# Fitting an antibody to an acidic site on a DUF6129 protein

Carboxylates are costly to take out of water, and a binder must cover many of them at this site on a bacterial DUF6129 domain-containing protein. Two acidic stretches share the surface with leucines and a loop bearing an arginine.

Target: MITPELLATVAAAARQDPSAAALRQGFGTLHFTECSEDDISPRYRPALDIDTHLLYLISGASGHCLELTNDPAIATGILIAAKADDE

Starting antibody Fv: VH: QVQLQQSGPRLVRPSQTLSLTCAISGDSVNNKRVRWSWIRQSPSRGLEWLGRTYYQSKWRNDYAVSVKSRITVNPDTSRNQFTLQLNSVTPEDTALYYCARTGRYRSEKGYRKFDYWGQGTLVTVSS VL: QSALTQPASVSGSPGQSITISCTGTSSDFGDLSYFNWYQQHPDKAPKVLLYEDNKRASGVSSRFSGSKSGNTASLTISGLQAEDQADYHCSSFVIGYGWVFGGGTKLTVL

Predicted complex (target, then binder):
Amino acid sequence: MITPELLATVAAAARQDPSAAALRQGFGTLHFTECSEDDISPRYRPALDIDTHLLYLISGASGHCLELTNDPAIATGILIAAKADDE
Amino acid sequence: QVQLQQSGPRLVRPSQTLSLTCAISGDSVNNKRVRWSWIRQSPSRGLEWLGRTYYQSKWRNDYAVSVKSRITVNPDTSRNQFTLQLNSVTPEDTALYYCARTGRYRSEKGYRKFDYWGQGTLVTVSS
Amino acid sequence: QSALTQPASVSGSPGQSITISCTGTSSDFGDLSYFNWYQQHPDKAPKVLLYEDNKRASGVSSRFSGSKSGNTASLTISGLQAEDQADYHCSSFVIGYGWVFGGGTKLTVL
Repeated sequence: MITPELLATVAAAARQDPSAAALRQGFGTLHFTECSEDDISPRYRPALDIDTHLLYLISGASGHCLELTNDPAIATGILIAAKADDE
Repeated sequence: QVQLQQSGPRLVRPSQTLSLTCAISGDSVNNKRVRWSWIRQSPSRGLEWLGRTYYQSKWRNDYAVSVKSRITVNPDTSRNQFTLQLNSVTPEDTALYYCARTGRYRSEKGYRKFDYWGQGTLVTVSS
Repeated sequence: QSALTQPASVSGSPGQSITISCTGTSSDFGDLSYFNWYQQHPDKAPKVLLYEDNKRASGVSSRFSGSKSGNTASLTISGLQAEDQADYHCSSFVIGYGWVFGGGTKLTVL
């Protein structure tokens, strides 16, 4: 369960330091992972754009990989995707 | 024209380290629009992605779970190349090894596909 | 274990159309992104055929087409020719895991 208020609080922290390690220390009940936005299918929409990164909601469906979701009720974590550099 | 040229030993004994090099021409290993991978192929497992290295704000690595404890992929900007090291090999690591490049997913010119491949290096792990 | 399931072999006669399937499981890998297809002739590196499910790489004949429904991708080859005899590999990227390949399909042209 990730409310809009919780997401906004995470986003504020991520603007200061977008690393998953730093965010885990501030938000111990959430799962965090990092990737490049180039690894994410364009069929998924980010939950929030913080200029340098995109935040996506994830659920912990498997120990092998994460599952993206647009449903905040089932979300257990945030994928922090670094925006790709322009061509 | 991008070209990937592989080199390295073709015979490795069990428990040793498999080391291969992929030299790049027509592109740069620190090109932030691309990703540099190692892939192997065997009759029993087909094509198997092993890992990659790329530069995005810093050097980053992703490794396949099956080899994560034994693999290292390193860039070398001065020689414009990248390497595979696979520790503690067994006969199960016998395969045809490829290096390959992927482009960026979101760019019209850098679509996420393995667009350039090395020539392949058959590595045999045997006593 | 391959995360993508392909038939081991398919065959067809010149001029026919054939379809090769590639199915991912959602139980262990979450949603798969776009599918790519590679053609591999004997003793050669794979060559990209299709990417983003249905886009042809540069120089690839319009006889090759792709589609996707759910976690199943399909490669269709129309107007089958002798030179289409090769191995065909599907692949996809699993976020948080990496690239995965199907087991490959050997196409025989009779």

Every structure and effect described here comes from a computer prediction rather than a measurement. Numbering is sequential along each chain. Antibody residues are marked VH or VL, and unmarked residues belong to the target. Each step is made on the running best and compared with it.

## The leucine patch and the rim

What happens with VL p.Leu32Lys and VL p.Ile95Leu, where the old leucine's backbone hydrogen-bonds to Arg43 and the isoleucine touches Ile40 and Leu68? Predicted binding is improved, and both mutations are kept. VL Lys32 lies against Arg43 and Tyr44, its backbone bonding to Ser41. VL Leu95 adds Asp39, Leu66 and Leu79 as neighbors and pairs backbones with Leu66, while VL Asp53 gains a salt bridge to Arg43. A closer fit probably helps, though neither mutation can be credited alone.

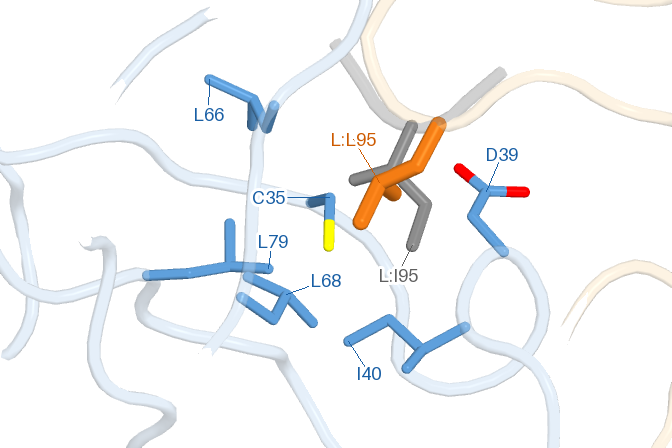
VL p.Ile95Leu near Ile40, Leu66, Leu68 and Leu79, with the old side chain gray, the new one orange and target residues blue. Each close-up shows one of several predicted models, with close polar atoms joined by dashes; the text goes by what most predictions agree on, which may be fewer bonds.

Does VH p.Tyr105Ser matter, given that the tyrosine covers Asp38, Ile40, Ser41 and Pro42? Predicted binding is essentially unchanged, and the tyrosine stays. Serine retains only Asp38, but new contacts from VH Arg33 to Asp86 and VH Arg104 to Ala84 may compensate.

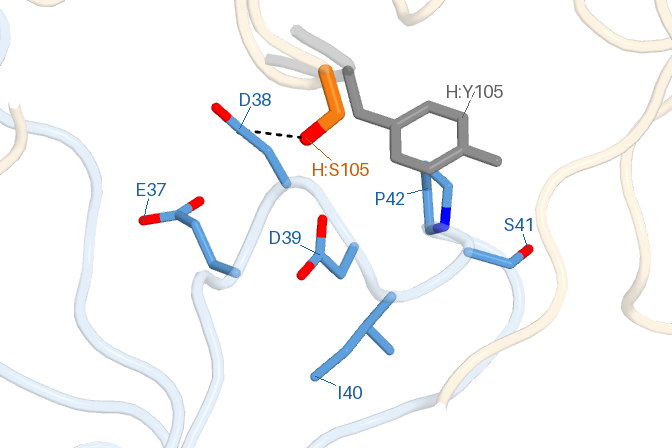
VH p.Tyr105Ser beside the stretch from Glu37 to Pro42.

What about VH p.Tyr111Phe, at a position without steady contact, plus VL p.Asp28Glu, at one that grazes Cys65? The pair makes no appreciable difference to predicted binding and is set aside. The longer glutamate reaches Cys65, while VH Arg106 stops leaning on Glu37.

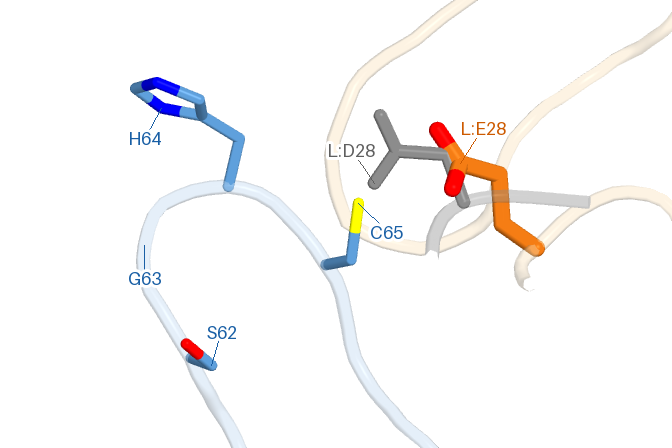
VL p.Asp28Glu beside Ser62, Gly63, His64 and Cys65.

How do VH p.Lys32Pro and VL p.Ser27Thr fare, when the lysine rests on Asp85 and the serine has no regular partner? Predicted binding stays about level, and neither is kept. Proline only brushes Asp85 and threonine finds no partner, suggesting that the lysine's contact contributes little.

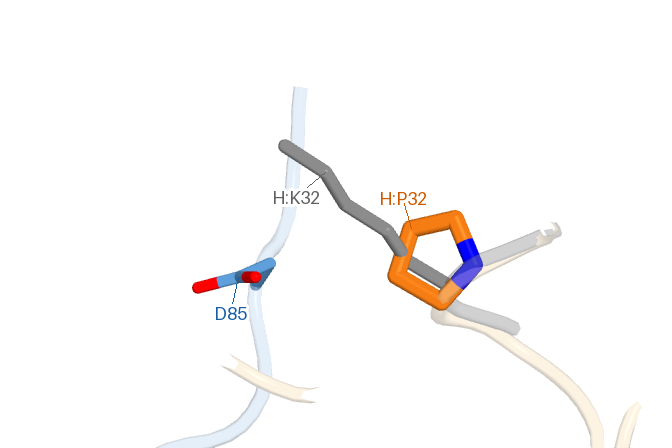
VH p.Lys32Pro beside Asp85.

## CDR-H1, CDR-L1 and the base of CDR-H3

VH Arg35 bonds to Ser36 and Asp38, and VL Lys32 meets Ser41, Arg43 and Tyr44, so what follows from VH p.Arg35Phe with VL p.Lys32Asp? The variant is expected to be a far weaker binder and is dropped. It has no reliable modelled placement, so contacts cannot explain the result. Losing two positive charges against an acidic target is a plausible cause.

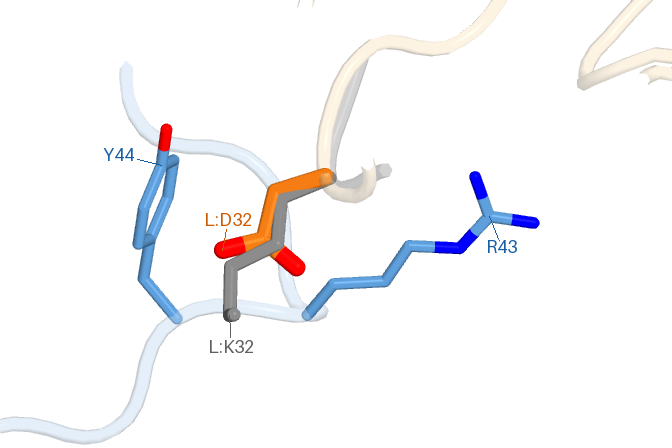
VL p.Lys32Asp near Arg43 and Tyr44, overlaid on the earlier design's pose.

What if VH p.Lys32Ser, next to Asp85, accompanies VL p.Tyr34Glu, which replaces a ring lying against Ser41, Pro42 and Arg43? The pair is predicted to stabilize the complex and joins the running best. VH Ser32 hydrogen-bonds to Asp85, VL Glu34 to Ser41, and VL Asp28 to His64. These gains may outweigh two lost backbone hydrogen bonds from CDR-L1.

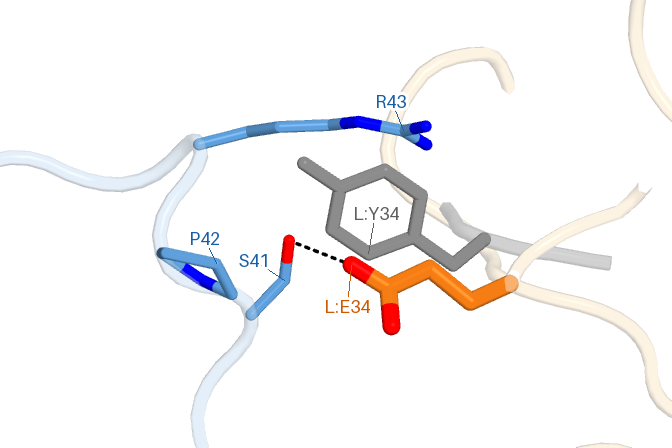
VL p.Tyr34Glu beside Ser41, Pro42 and Arg43.

How does the design respond to VH p.Ser32Gly, at that new Asp85 bond, with VH p.Tyr111Phe, where there is still no steady contact? Predicted binding is reduced, and both are discarded. Neither new residue engages the target. Since VH p.Tyr111Phe appeared earlier in a neutral pair, the lost hydroxyl or glycine's flexibility is the likelier cause.

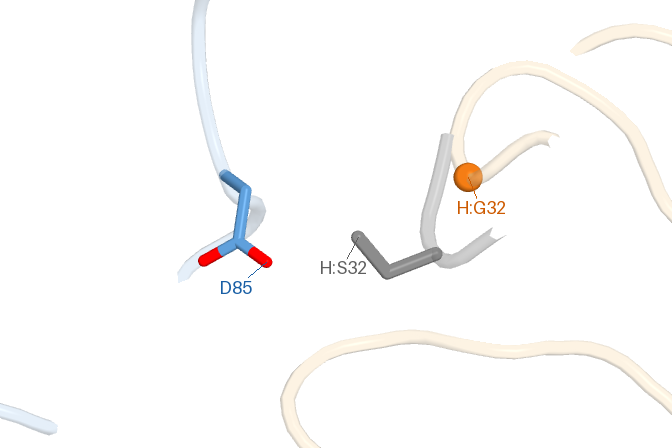
VH p.Ser32Gly beside Asp85.

What does VH p.Lys113Arg do, at a position with no lasting target contact? It yields what is expected to be a stronger binder, the new running best. The arginine has no steady contact either. Elsewhere, salt bridges form from VH Arg33 to Asp86 and VH Arg35 to Asp39, and VH Arg104 bonds to Ser36, while VH Ser32 releases Asp85. The effect seems indirect, perhaps through the shape of CDR-H3.

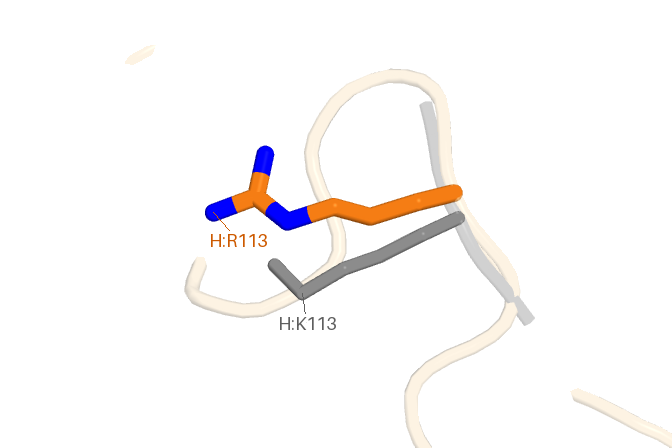
VH p.Lys113Arg, with no target residue close enough to draw.

## The two acidic stretches

With VH Tyr105 now lying along Ala84, Asp85 and Asp86, what comes of repeating VH p.Tyr105Ser? Predicted binding is sharply reduced, so tyrosine remains. Serine hardly reaches Asp85, and VH Arg33 and VH Arg106 lose their salt bridges. The ring may now brace that network, which shows how a mutation's effect can depend on its background.

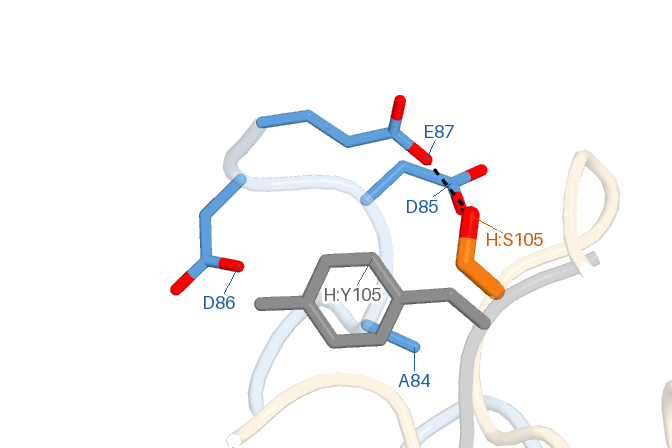
VH p.Tyr105Ser beside Ala84, Asp85, Asp86 and Glu87.

What results from VH p.Arg35Tyr and VL p.Gly96Phe, where the arginine bridges Asp38 and Asp39 and the glycine skims His64 and Leu66? They are predicted to destabilize the complex greatly and are dropped. VH Tyr35 hydrogen-bonds to Asp38 and VL Phe96 meets Thr33, Leu66 and Leu79, but VH Arg106 loses both salt bridges. The added packing apparently cannot repay the lost charge pairs.

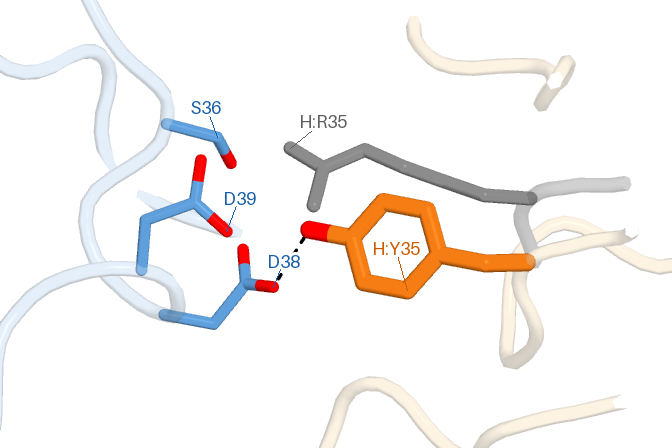
VH p.Arg35Tyr beside Ser36, Asp38 and Asp39.

And VH p.Arg35Asn, at the same aspartates, with VH p.Tyr105Phe, facing Ala84 to Asp86? Predicted binding is again much reduced, and the running best stands. Phenylalanine preserves the ring's contacts, whereas asparagine holds nothing and the VH Arg106 bridges disappear. Suspicion falls on removing VH Arg35, although no step tests that alone.

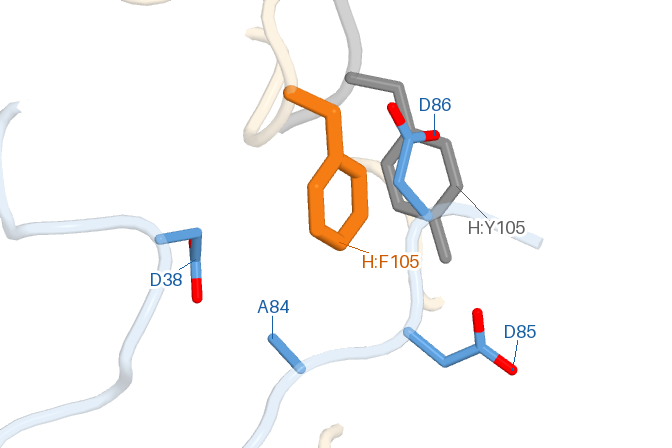
VH p.Tyr105Phe near Asp38 and Ala84 to Asp86, with the old binder overlaid on the new pose.

## The VL loops and the tip of CDR-H3

VL Asp31 only grazes Arg43, so how does VL p.Asp31Tyr turn out? A much weaker binder is expected, and the aspartate stays. Tyrosine finds no steady partner, and CDR-H3 loses contacts with Asp38, Asp85 and Asp86. The local contacts do not explain so large an effect.

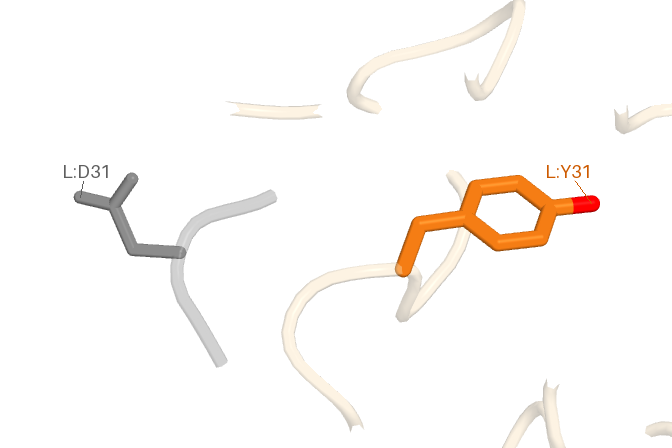
VL p.Asp31Tyr, with the old binder overlaid on the new pose and no target residue close enough to draw.

What of VL p.Asp28Asn with VL p.Lys32Met, where the aspartate bonds to His64 and Cys65 and the lysine meets Ser41, Arg43 and Tyr44? Predicted binding is reduced, and neither is kept. The antibody shifts, leaving VL Asn28 with glancing contacts and VL Met32 with a backbone bond to Arg43. Asparagine may be a poorer hydrogen-bond acceptor here, but either mutation could be responsible.

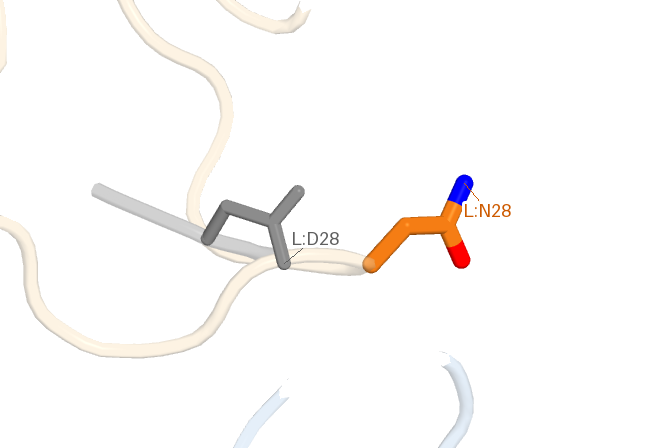
VL p.Asp28Asn, with the old binder overlaid on the new pose and no target residue within drawing range.

How does VH p.Arg106Asn play out, given the arginine's salt bridges to Glu37 and Asp85? It is predicted to destabilize the complex severely and is rejected. Asparagine settles against Asp38, the pose moves, and VH Arg35 loses Asp39. The long cation probably ties the two acidic stretches together.

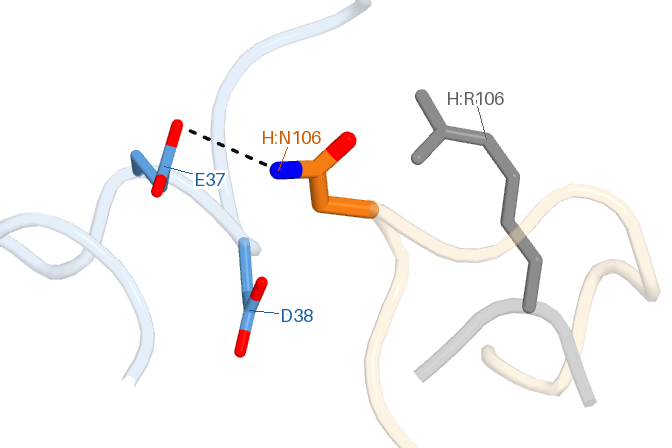
VH p.Arg106Asn near Glu37 and Asp38, with the old binder overlaid on the new pose.

What if VL p.Lys32Met, facing Arg43 and Tyr44, comes with VL p.Phe93Asp, which replaces a ring resting on Asp39? Predicted binding is greatly reduced, and both are dropped. No dependable pose emerges to show contacts, but repulsion between the new carboxylate and Asp39 is a reasonable guess.

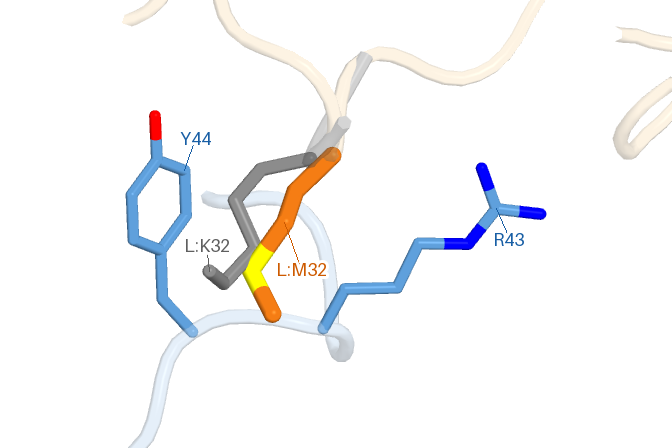
VL p.Lys32Met near Arg43 and Tyr44, overlaid on the earlier design's pose.

What does VL p.Val94Glu do where valine nestles against His64 and Cys65? The variant is expected to bind far more weakly, so valine is retained. Glutamate scarcely meets either residue, and VH Arg33 and VH Arg106 lose their salt bridges. This spot seems to prefer a compact nonpolar group.

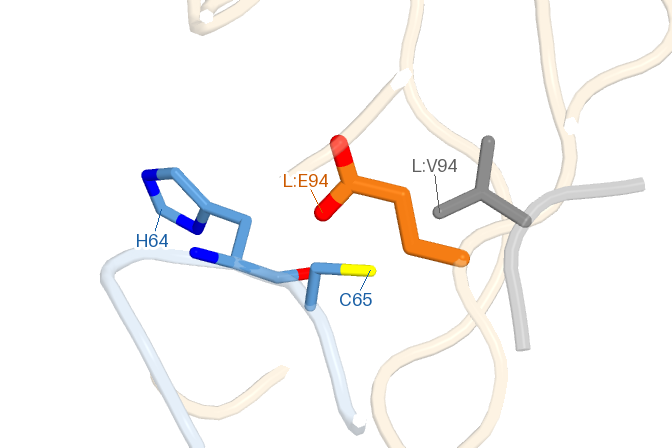
VL p.Val94Glu beside His64 and Cys65.

How do VL p.Ser33Asp and VL p.Tyr97Arg fare, when the serine's backbone bonds to Arg43 and the tyrosine leans on His64? They are predicted to destabilize the complex and are not kept. Both new residues make only faint contact, and either loss could account for the result.

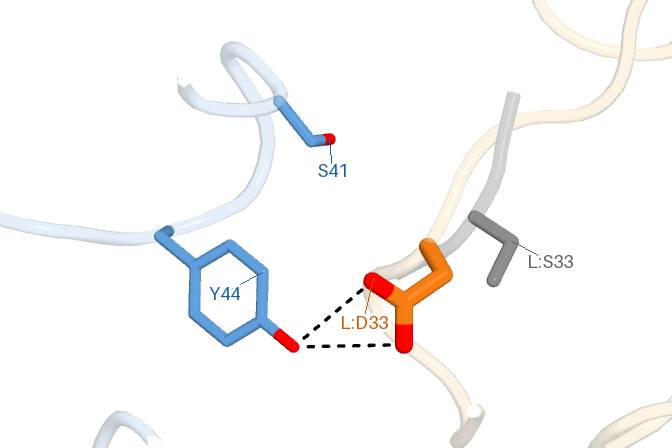
VL p.Ser33Asp near Ser41 and Tyr44.

## The whole interface

The overall best carries VH p.Lys32Ser, VH p.Lys113Arg, VL p.Leu32Lys, VL p.Tyr34Glu and VL p.Ile95Leu. Its predicted binding is greatly improved over the start, with moderate confidence in the modelled interface.

Final design: VH: QVQLQQSGPRLVRPSQTLSLTCAISGDSVNNSRVRWSWIRQSPSRGLEWLGRTYYQSKWRNDYAVSVKSRITVNPDTSRNQFTLQLNSVTPEDTALYYCARTGRYRSEKGYRRFDYWGQGTLVTVSS VL: QSALTQPASVSGSPGQSITISCTGTSSDFGDKSEFNWYQQHPDKAPKVLLYEDNKRASGVSSRFSGSKSGNTASLTISGLQAEDQADYHCSSFVLGYGWVFGGGTKLTVL

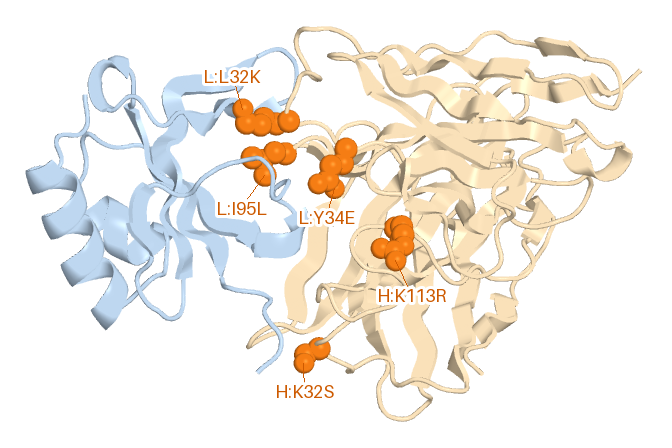
The final complex, with the target pale blue, the binder pale orange and side chains that differ from the start as orange spheres.

The predictions favor arginines facing Glu37 to Asp39 and Asp85 to Asp86. The evidence is clearest for VH Arg106 and suggestive for VH Arg35, with VH Arg33, VH Arg52 and VH Arg104 adding salt bridges. In this setting they also favor a ring at VH position 105 and, indirectly, arginine at VH position 113.

The favored VL surface is more mixed: VL Leu95 against the target's leucines, VL Phe93 on Asp39, VL Val94 and VL Tyr97 around His64, VL Asp28 accepting hydrogen bonds, and VL Lys32 along Arg43 and Tyr44. The predictions argue against removing the bridging arginines, putting carboxylates at VL positions 93 or 94, or assuming that a lightly engaged residue such as VL Asp31 is free to change.